User: A histidine sits on a helix of my target, next to a loop with back-to-back prolines. The target is a DAC domain-containing protein from Acidimicrobiales, and I have an 84-residue minibinder for that site.

Target: MAVVSDTSSRIRSMCGRRTPGPQYGRLVTRWDAHELPVLPGRLQRLADELNEEALPALDGASDPVIALVELAYALRPHLHEGRVPSYGVLLPPGPIADVVSASAALHTSVDLIGAHDLDLKFARRFADGVTSFGVRTDDAVDQLACFDRNMSDEHDLVGLQAAIGGLIIQRHPAGEVRVFGPAGVVRWNGTGWHHDVPMNAWIARLSTVAPDLPVGGVRPLLRFAIHKLGGHRIGATLIWRPTPHAVPPHRHESLIHNAPPLRVGKVGEEAALAHALSQTDGAAVFDGTATLTALGIRLAPSSVAEQSISPIGGMRHTSALRYSHDDPHSIVIVVSESGPVTLMHAGRAITEADPADETIG

Starting binder: MKPKVDPKELGFPPDIPYDKYYDLFFNSGDEEDARRRRKLGLSDERLERLFFALFNLAYAMKLKNNGDVDFDEVFEFVKKMLFG

Predicted starting complex, target first:
Amino acid sequence: MAVVSDTSSRIRSMCGRRTPGPQYGRLVTRWDAHELPVLPGRLQRLADELNEEALPALDGASDPVIALVELAYALRPHLHEGRVPSYGVLLPPGPIADVVSASAALHTSVDLIGAHDLDLKFARRFADGVTSFGVRTDDAVDQLACFDRNMSDEHDLVGLQAAIGGLIIQRHPAGEVRVFGPAGVVRWNGTGWHHDVPMNAWIARLSTVAPDLPVGGVRPLLRFAIHKLGGHRIGATLIWRPTPHAVPPHRHESLIHNAPPLRVGKVGEEAALAHALSQTDGAAVFDGTATLTALGIRLAPSSVAEQSISPIGGMRHTSALRYSHDDPHSIVIVVSESGPVTLMHAGRAITEADPADETIG
Amino acid sequence: MKPKVDPKELGFPPDIPYDKYYDLFFNSGDEEDARRRRKLGLSDERLERLFFALFNLAYAMKLKNNGDVDFDEVFEFVKKMLFG
């Protein structure tokens, strides 16, 4: 029997506190103190805290006890050489082949290192949440997934979670703990919990307000806007036009000519595009495949749009909303410099069903 | 003159010969190019930031086509993006 440190008591010490809020129905599904009275006492308290904070961190877990153990571990401030180490684990619902397939779609390769009979403490030491992640489908770490590139970026892990299902739990090297799941991203920043809603909630709203557009195709651009641009506090206006029509709206001249046809969803191209957006005034236009077609477009609303659409928030939001009125064949995505995203269609701002505490502006 | 903005501090790839193409763009001595830069209506620092960002964007495009990247072709593409 390998020597195993008692990590359960150290896990129990990491619980954030915030004012109890109303419960989401999905956050009270599998946990009852009576079902876990002794061994998982601190795990039960973590589960109760997530429920009281209305955080869907365990939604989509194949085994919520394993997910809770891993989250409690990731939350625990354990020092190694004077620092809290980073960490990462994949909790897929299915076979390891889905991880390999998903890595190819994210333009990375993965080596799977068997972990048969590995000491859990030992396996966790090598799962750094940057290039190496534990893979756990039951009580034992099955394997280590070692990617050939840095996979610590939130945008990459949102994509990976979407492809493999289940949960991904990460302690980022900067110290933030994140849970990636079908309910979005739940994060602990050291002082509080936050929850970013998932793409599916946005797509469902868009399907309702823009039924004539193939709105499922906006997903790559919306993921980029929320997690890459918003996550890095890069303000931008993105215009998605899935099909060309005979009469495009009148637009001001582009500051940038001959925009390279970079497709959102390619790893190195997204970083370069995010940098370019941070340095470029005006809007960027994308086709239905989320391929860049124009950059640096100064929006000029029609007289009708100016008469029909009152100013909202700042100039970026107002200009974008008026453009969306002029171009009903588009979805306009505005990323605030403070991070929040606003979607616009046909002169109407679209918010998530329960938008965060953010206001337009 | 020398750039006010350091591409390495912006996180751009370190192996790109930015100094060479900065000189070719900003210090060419070509009066027509100077006129084109002034027509963009940007402060010197903003134009430098934009130039390096567009250079990196064009580099990313060329890199996806595989093989060695010809930085002179990248530079010409950036000039087309800025000047037409």

How do they meet?

Advisor: Every structure and outcome here comes from computation, with nothing measured experimentally. The binder's third helix sets Leu57 among the target's Pro260, Leu262, Ala272, Leu273 and Ala276. Binder Arg46 and Lys64 form salt bridges with target Asp281 and Glu269, respectively. The fourth helix meets the target loop from Ile256 to Pro260, while binder Phe12 rests against that histidine, His275.

User: Mutations are always in the binder, and the residues they touch are the target's. Ala53 in helix 3 touches Gln279; in helix 4, Phe77 touches Pro260 and Leu82 grazes Ile256 and His257. If we make Ala53 to Ile, Phe77 to Tyr and Leu82 to Met, do we lose predicted affinity?

Advisor: Yes, predicted affinity falls. Ile53 adds Ala276 and Thr280, and Tyr77 hydrogen-bonds to the Asn258 backbone, but binder Arg49, Leu57 and Met81 lose contacts. The bulkier isoleucine may shift the helix, though it isn't tested alone.

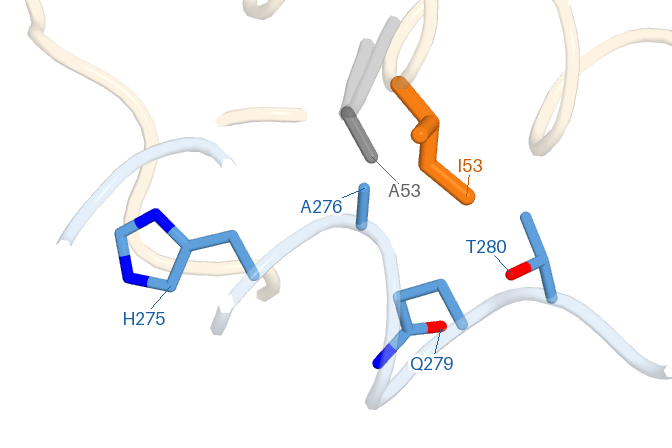
Ala53 to Ile near His275, Ala276, Gln279 and Thr280, with the old side chain gray, the new one orange and target residues blue. Only one of the repeated predictions is pictured each time, with dashes for its possible hydrogen bonds; only those that persist from model to model count as bonds in the text.

User: Met81 in helix 4 touches Ile256 and Pro260, and its backbone hydrogen-bonds to that of His257. What is the net effect of Met81 to Ile with Phe77 to Tyr?

Advisor: A large net loss in predicted binding, with no reliable pose. Isoleucine branches near the backbone and may fit worse than flexible methionine.

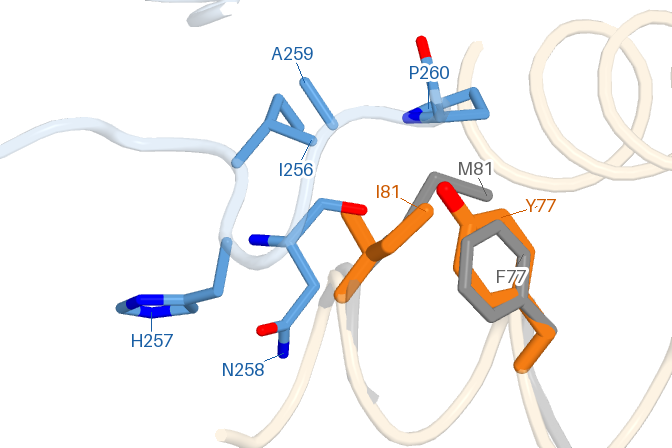
Met81 to Ile and Phe77 to Tyr, laid onto the earlier pose beside target Ile256 through Pro260.

User: Met61 in helix 3 lies against Pro260, Pro261 and Leu262. Would Met61 to Ala help or hurt the interaction?

Advisor: Help, the prediction says, and this mutant becomes the running best. Ala61 still reaches Pro260 and Leu262. A small, helix-favoring residue probably sits more easily against this stiff loop.

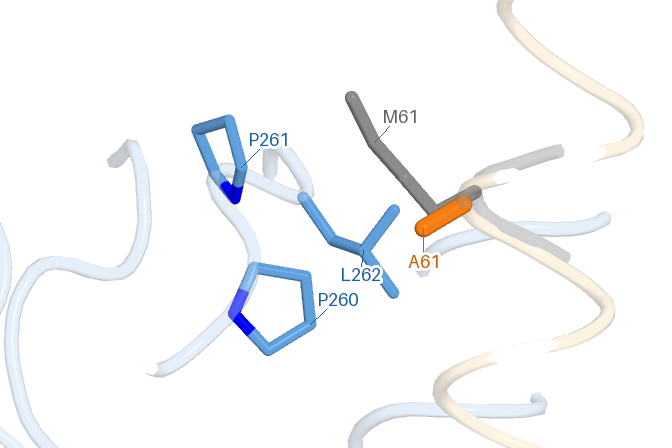
Met61 to Ala beside target Pro260, Pro261 and Leu262.

User: Arg49 in helix 3 leans on Gln279, and Leu82 skims Leu255 through His257. If we make Arg49 to Pro and Leu82 to Tyr, do we lose modelled affinity?

Advisor: Yes, it is predicted to fall sharply, and the binder's placement becomes uncertain. Proline lacks a backbone amide hydrogen and may disrupt the helix, though the tyrosine could contribute.

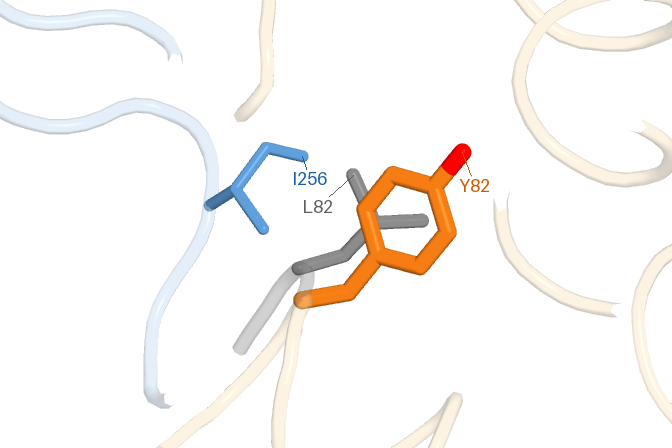
Leu82 to Tyr beside target Ile256.

User: Nearby, Leu50 touches Ile256, and Leu57 fills the hydrophobic patch around Leu273. What is the net effect of Arg49 to Gly, Leu50 to Ser and Leu57 to Ile?

Advisor: A large net loss in computed binding, without a dependable pose. Glycine and serine may weaken the helix and its packing, while isoleucine reshapes its central contact.

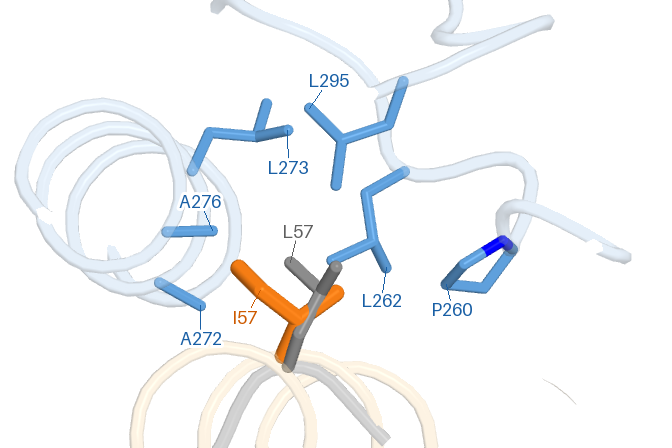
Leu57 to Ile, laid onto the earlier pose among target Pro260, Leu262, Ala272, Leu273 and Ala276.

User: Lys80 in helix 4 now just brushes His257 and Asn258. Would Lys80 to Tyr help or hurt?

Advisor: It is predicted to hurt. Tyr80 lies against Asn258 and makes a backbone hydrogen bond to it, so the contacts don't explain the loss.

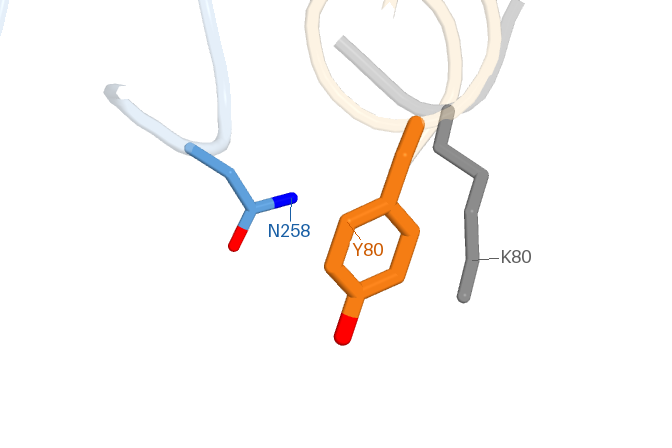
Lys80 to Tyr beside target Asn258.

User: In the binder's opening loop, Pro3 has no steady partner and Leu10 grazes His275; Phe77 still touches Pro260. If we make Pro3 to Tyr, Leu10 to Phe and Phe77 to Tyr, do we lose predicted affinity?

Advisor: No, we gain predicted affinity, and all three join Ala61 in the running best. Phe10 reaches Ile234, Ala274 and His275, and Tyr77 hydrogen-bonds to the Asn258 backbone, while Tyr3 finds no lasting contact. Binder Ala53 and Asn56 also engage His275. The larger ring surface and added hydrogen bonds plausibly help, but credit can't be divided.

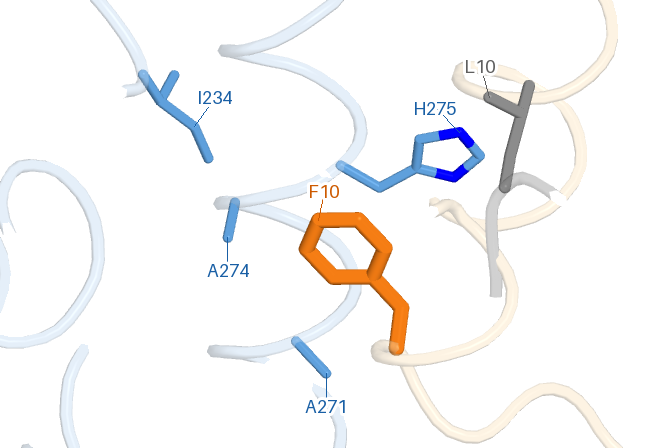
Leu10 to Phe near target Ile234, Ala271, Ala274 and His275, with the old binder laid onto the new pose.

User: Loop residue Phe12 now only skims His275, and Met81 holds Ile256 and His257. What is the net effect of Phe12 to Tyr with Met81 to Val?

Advisor: A large net loss in predicted binding, with no trustworthy pose. Short, branched valine may not replace methionine against Ile256, although Tyr12 could share the blame.

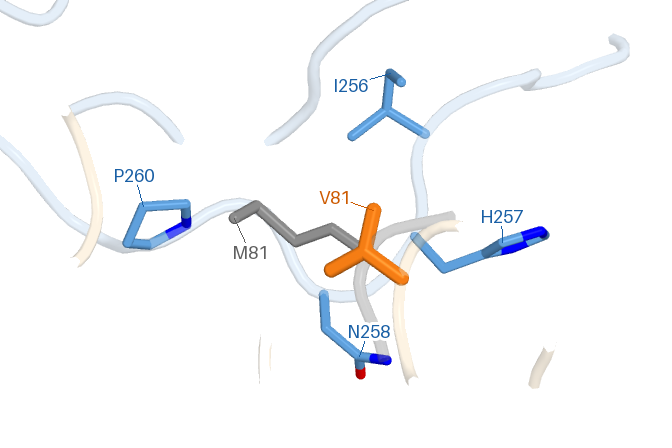
Met81 to Val, laid onto the earlier pose beside target Ile256, His257, Asn258 and Pro260.

User: Loop residue Leu42 grazes Leu255, Ala53 touches His275 and Gln279, and Leu57 remains in its patch. Would Leu42 to Pro, Ala53 to Asp and Leu57 to Ile help or hurt?

Advisor: Hurt badly, by the prediction, which finds no convincing pose. Burying aspartate's charge is a plausible cause, as is reshaping Leu57.

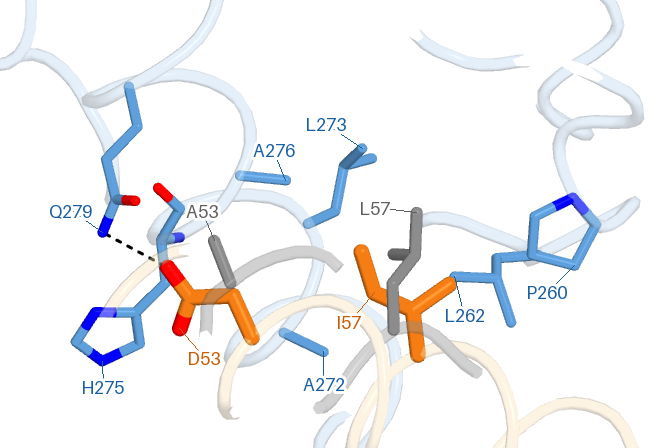
Leu57 to Ile and Ala53 to Asp near target Leu262, Leu273, His275, Ala276 and Gln279.

User: Phe10 covers Ile234, Ala274 and His275, Ala53 meets His275 and Gln279, and Tyr77 holds Asn258 and Pro260. If we make Phe10 to Met, Ala53 to Gly and Tyr77 to Phe, do we lose computed affinity?

Advisor: Yes, computed affinity falls steeply. Met10 touches Gln279 instead, Gly53 hardly reaches the target, and Phe77 keeps only Pro260. Weaker packing at His275 and the missing hydroxyl probably add up.

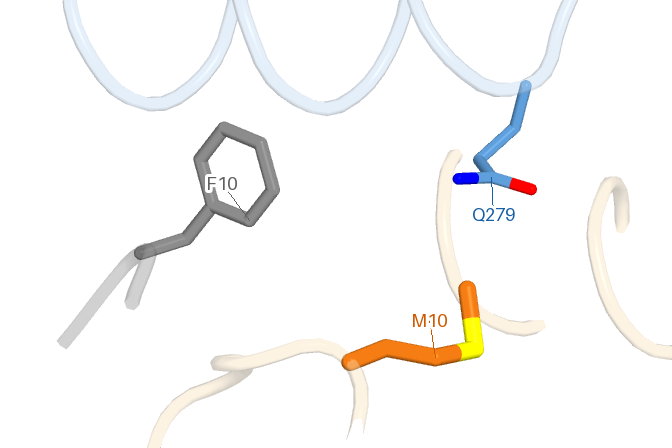
Phe10 to Met near target Gln279, with the old binder laid onto the new pose.

User: In helix 4, Lys80 brushes His257 and Asn258, and Phe83 brushes His257. What is the net effect of Lys80 to Arg with Phe83 to Tyr?

Advisor: Essentially no net effect on predicted binding, so the running best stands. Arg80 makes a backbone hydrogen bond to Asn258, and Tyr83 still skims His257. These conservative changes seem too peripheral to matter.

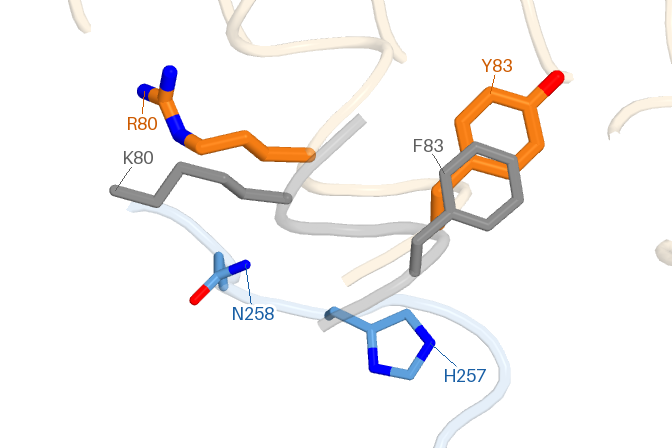
Lys80 to Arg and Phe83 to Tyr beside target His257 and Asn258.

User: Phe10 still lies against Ile234, Ala274 and His275, and Arg46 in helix 3 pairs with Asp281. Would Phe10 to Tyr with Arg46 to Lys help or hurt?

Advisor: They are predicted to help, and both enter the running best. Tyr10 touches Ala271 and His275 and hydrogen-bonds to the histidine, while Lys46 keeps the salt bridge. Binder Tyr3 now hydrogen-bonds to His275 too, and Phe12 meets Gly268. Polar partners likely suit the histidine's ring nitrogens, though neither mutation is isolated.

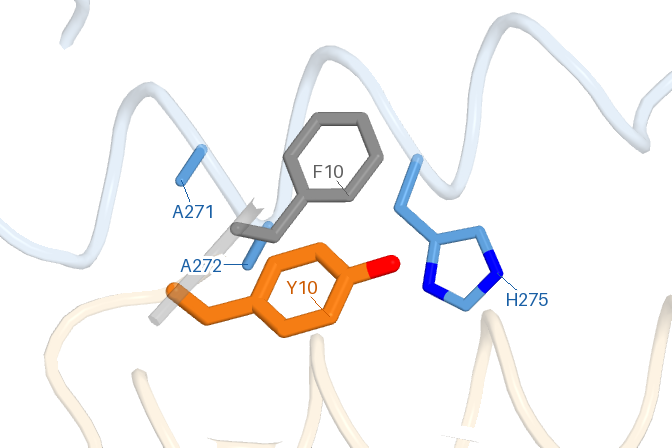
Phe10 to Tyr near target Ala271, Ala272 and His275, with the old binder laid onto the new pose.

User: Leu54 in helix 3 and Met81 both rest on Ile256. If we make Leu54 to Phe and Met81 to Ile, do we lose predicted affinity?

Advisor: Yes, the predicted drop is large. Phe54 adds Leu295, and Ile81 keeps the backbone bond to His257 but leaves Ile256. Binder Leu50 also leaves Ile256, and Tyr3 and Tyr10 lose their hydrogen bonds to His275. The altered shapes may shift the whole binder.

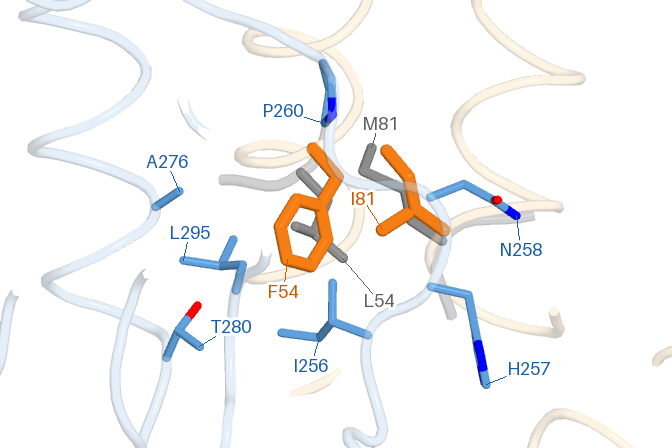
Met81 to Ile and Leu54 to Phe near target Ile256, His257, Pro260 and Leu295.

User: At that same Ile256 contact, what is the net effect of Leu54 to Ala alone?

Advisor: A net loss in modelled binding. Ala54 scarcely reaches Ile256, binder Ala53 trades His275 for Ala276, and Tyr3 loses its hydrogen bond. Alanine seems too small to fill the space.

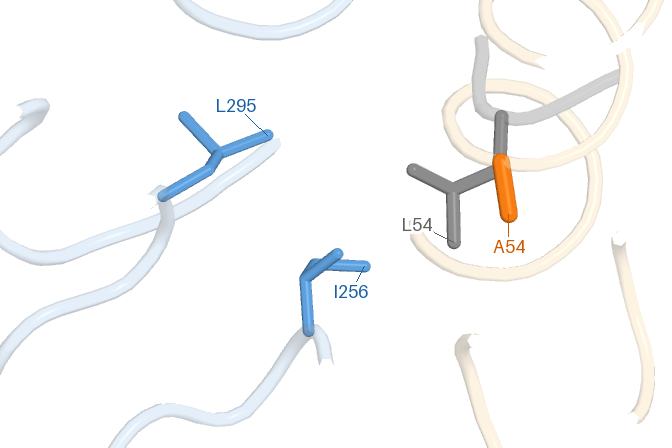
Leu54 to Ala beside target Ile256 and Leu295.

User: Ala61 now touches Pro260, and Phe83 grazes His257. Would Ala61 to Pro with Phe83 to Met help or hurt?

Advisor: Hurt greatly, in the prediction, leaving no reliable pose. Proline probably distorts helix 3, though the methionine's part is unknown.

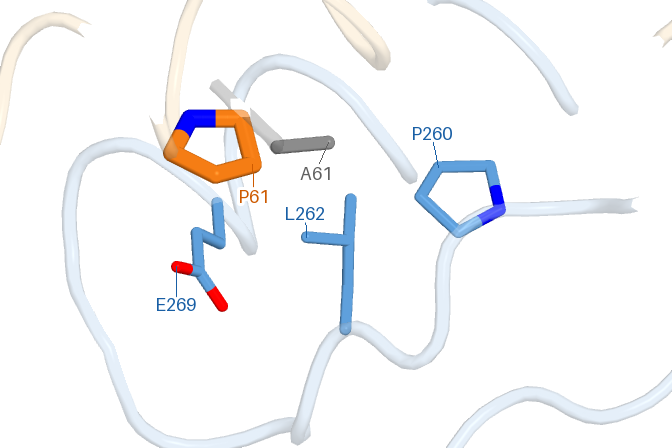
Ala61 to Pro near target Pro260, Leu262 and Glu269.

User: Which design comes out best overall?

Advisor: The one carrying Pro3 to Tyr, Leu10 to Tyr, Arg46 to Lys, Met61 to Ala and Phe77 to Tyr. It is predicted to bind far better than the start, with a confidently modelled interface.

Its sequence: MKYKVDPKEYGFPPDIPYDKYYDLFFNSGDEEDARRRRKLGLSDEKLERLFFALFNLAYAAKLKNNGDVDFDEVFEYVKKMLFG

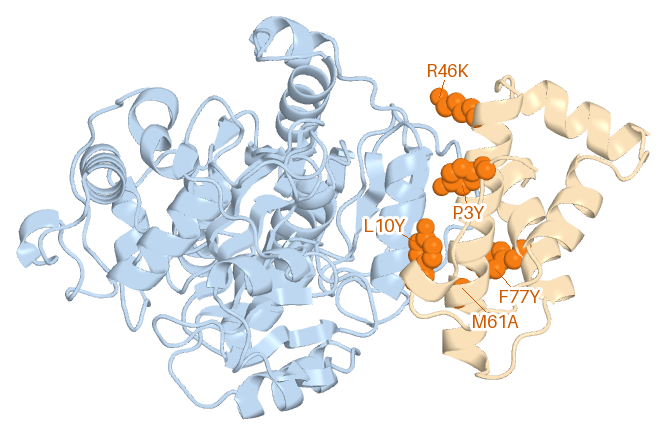
The whole final complex, with the target pale blue, the binder pale orange and side chains that differ from the start as orange spheres.

User: What does this target want from a binder?

Advisor: The predictions favor an intact helix 3 with Leu57 in the hydrophobic patch, alanines at 53 and 61, and positive charges at 46 and 64 facing target Asp281 and Glu269. They favor binder Leu50, Leu54 and Met81 around target Ile256, with Met81's backbone bonded to His257. Target His275 appears to suit aromatic packing and hydrogen bonds, supplied between them by binder Tyr3, Tyr10 and Asn56. Binder Tyr77 can bond to the target's Asn258 backbone, though it also appears in losing mutants.

The predictions disfavor alanine at binder position 54 and tyrosine at 80. From combined mutations only, they also argue against proline or glycine in helix 3, serine at 50, bulk or charge at 53, phenylalanine at 54, and side chains branched near the backbone at 57 and 81.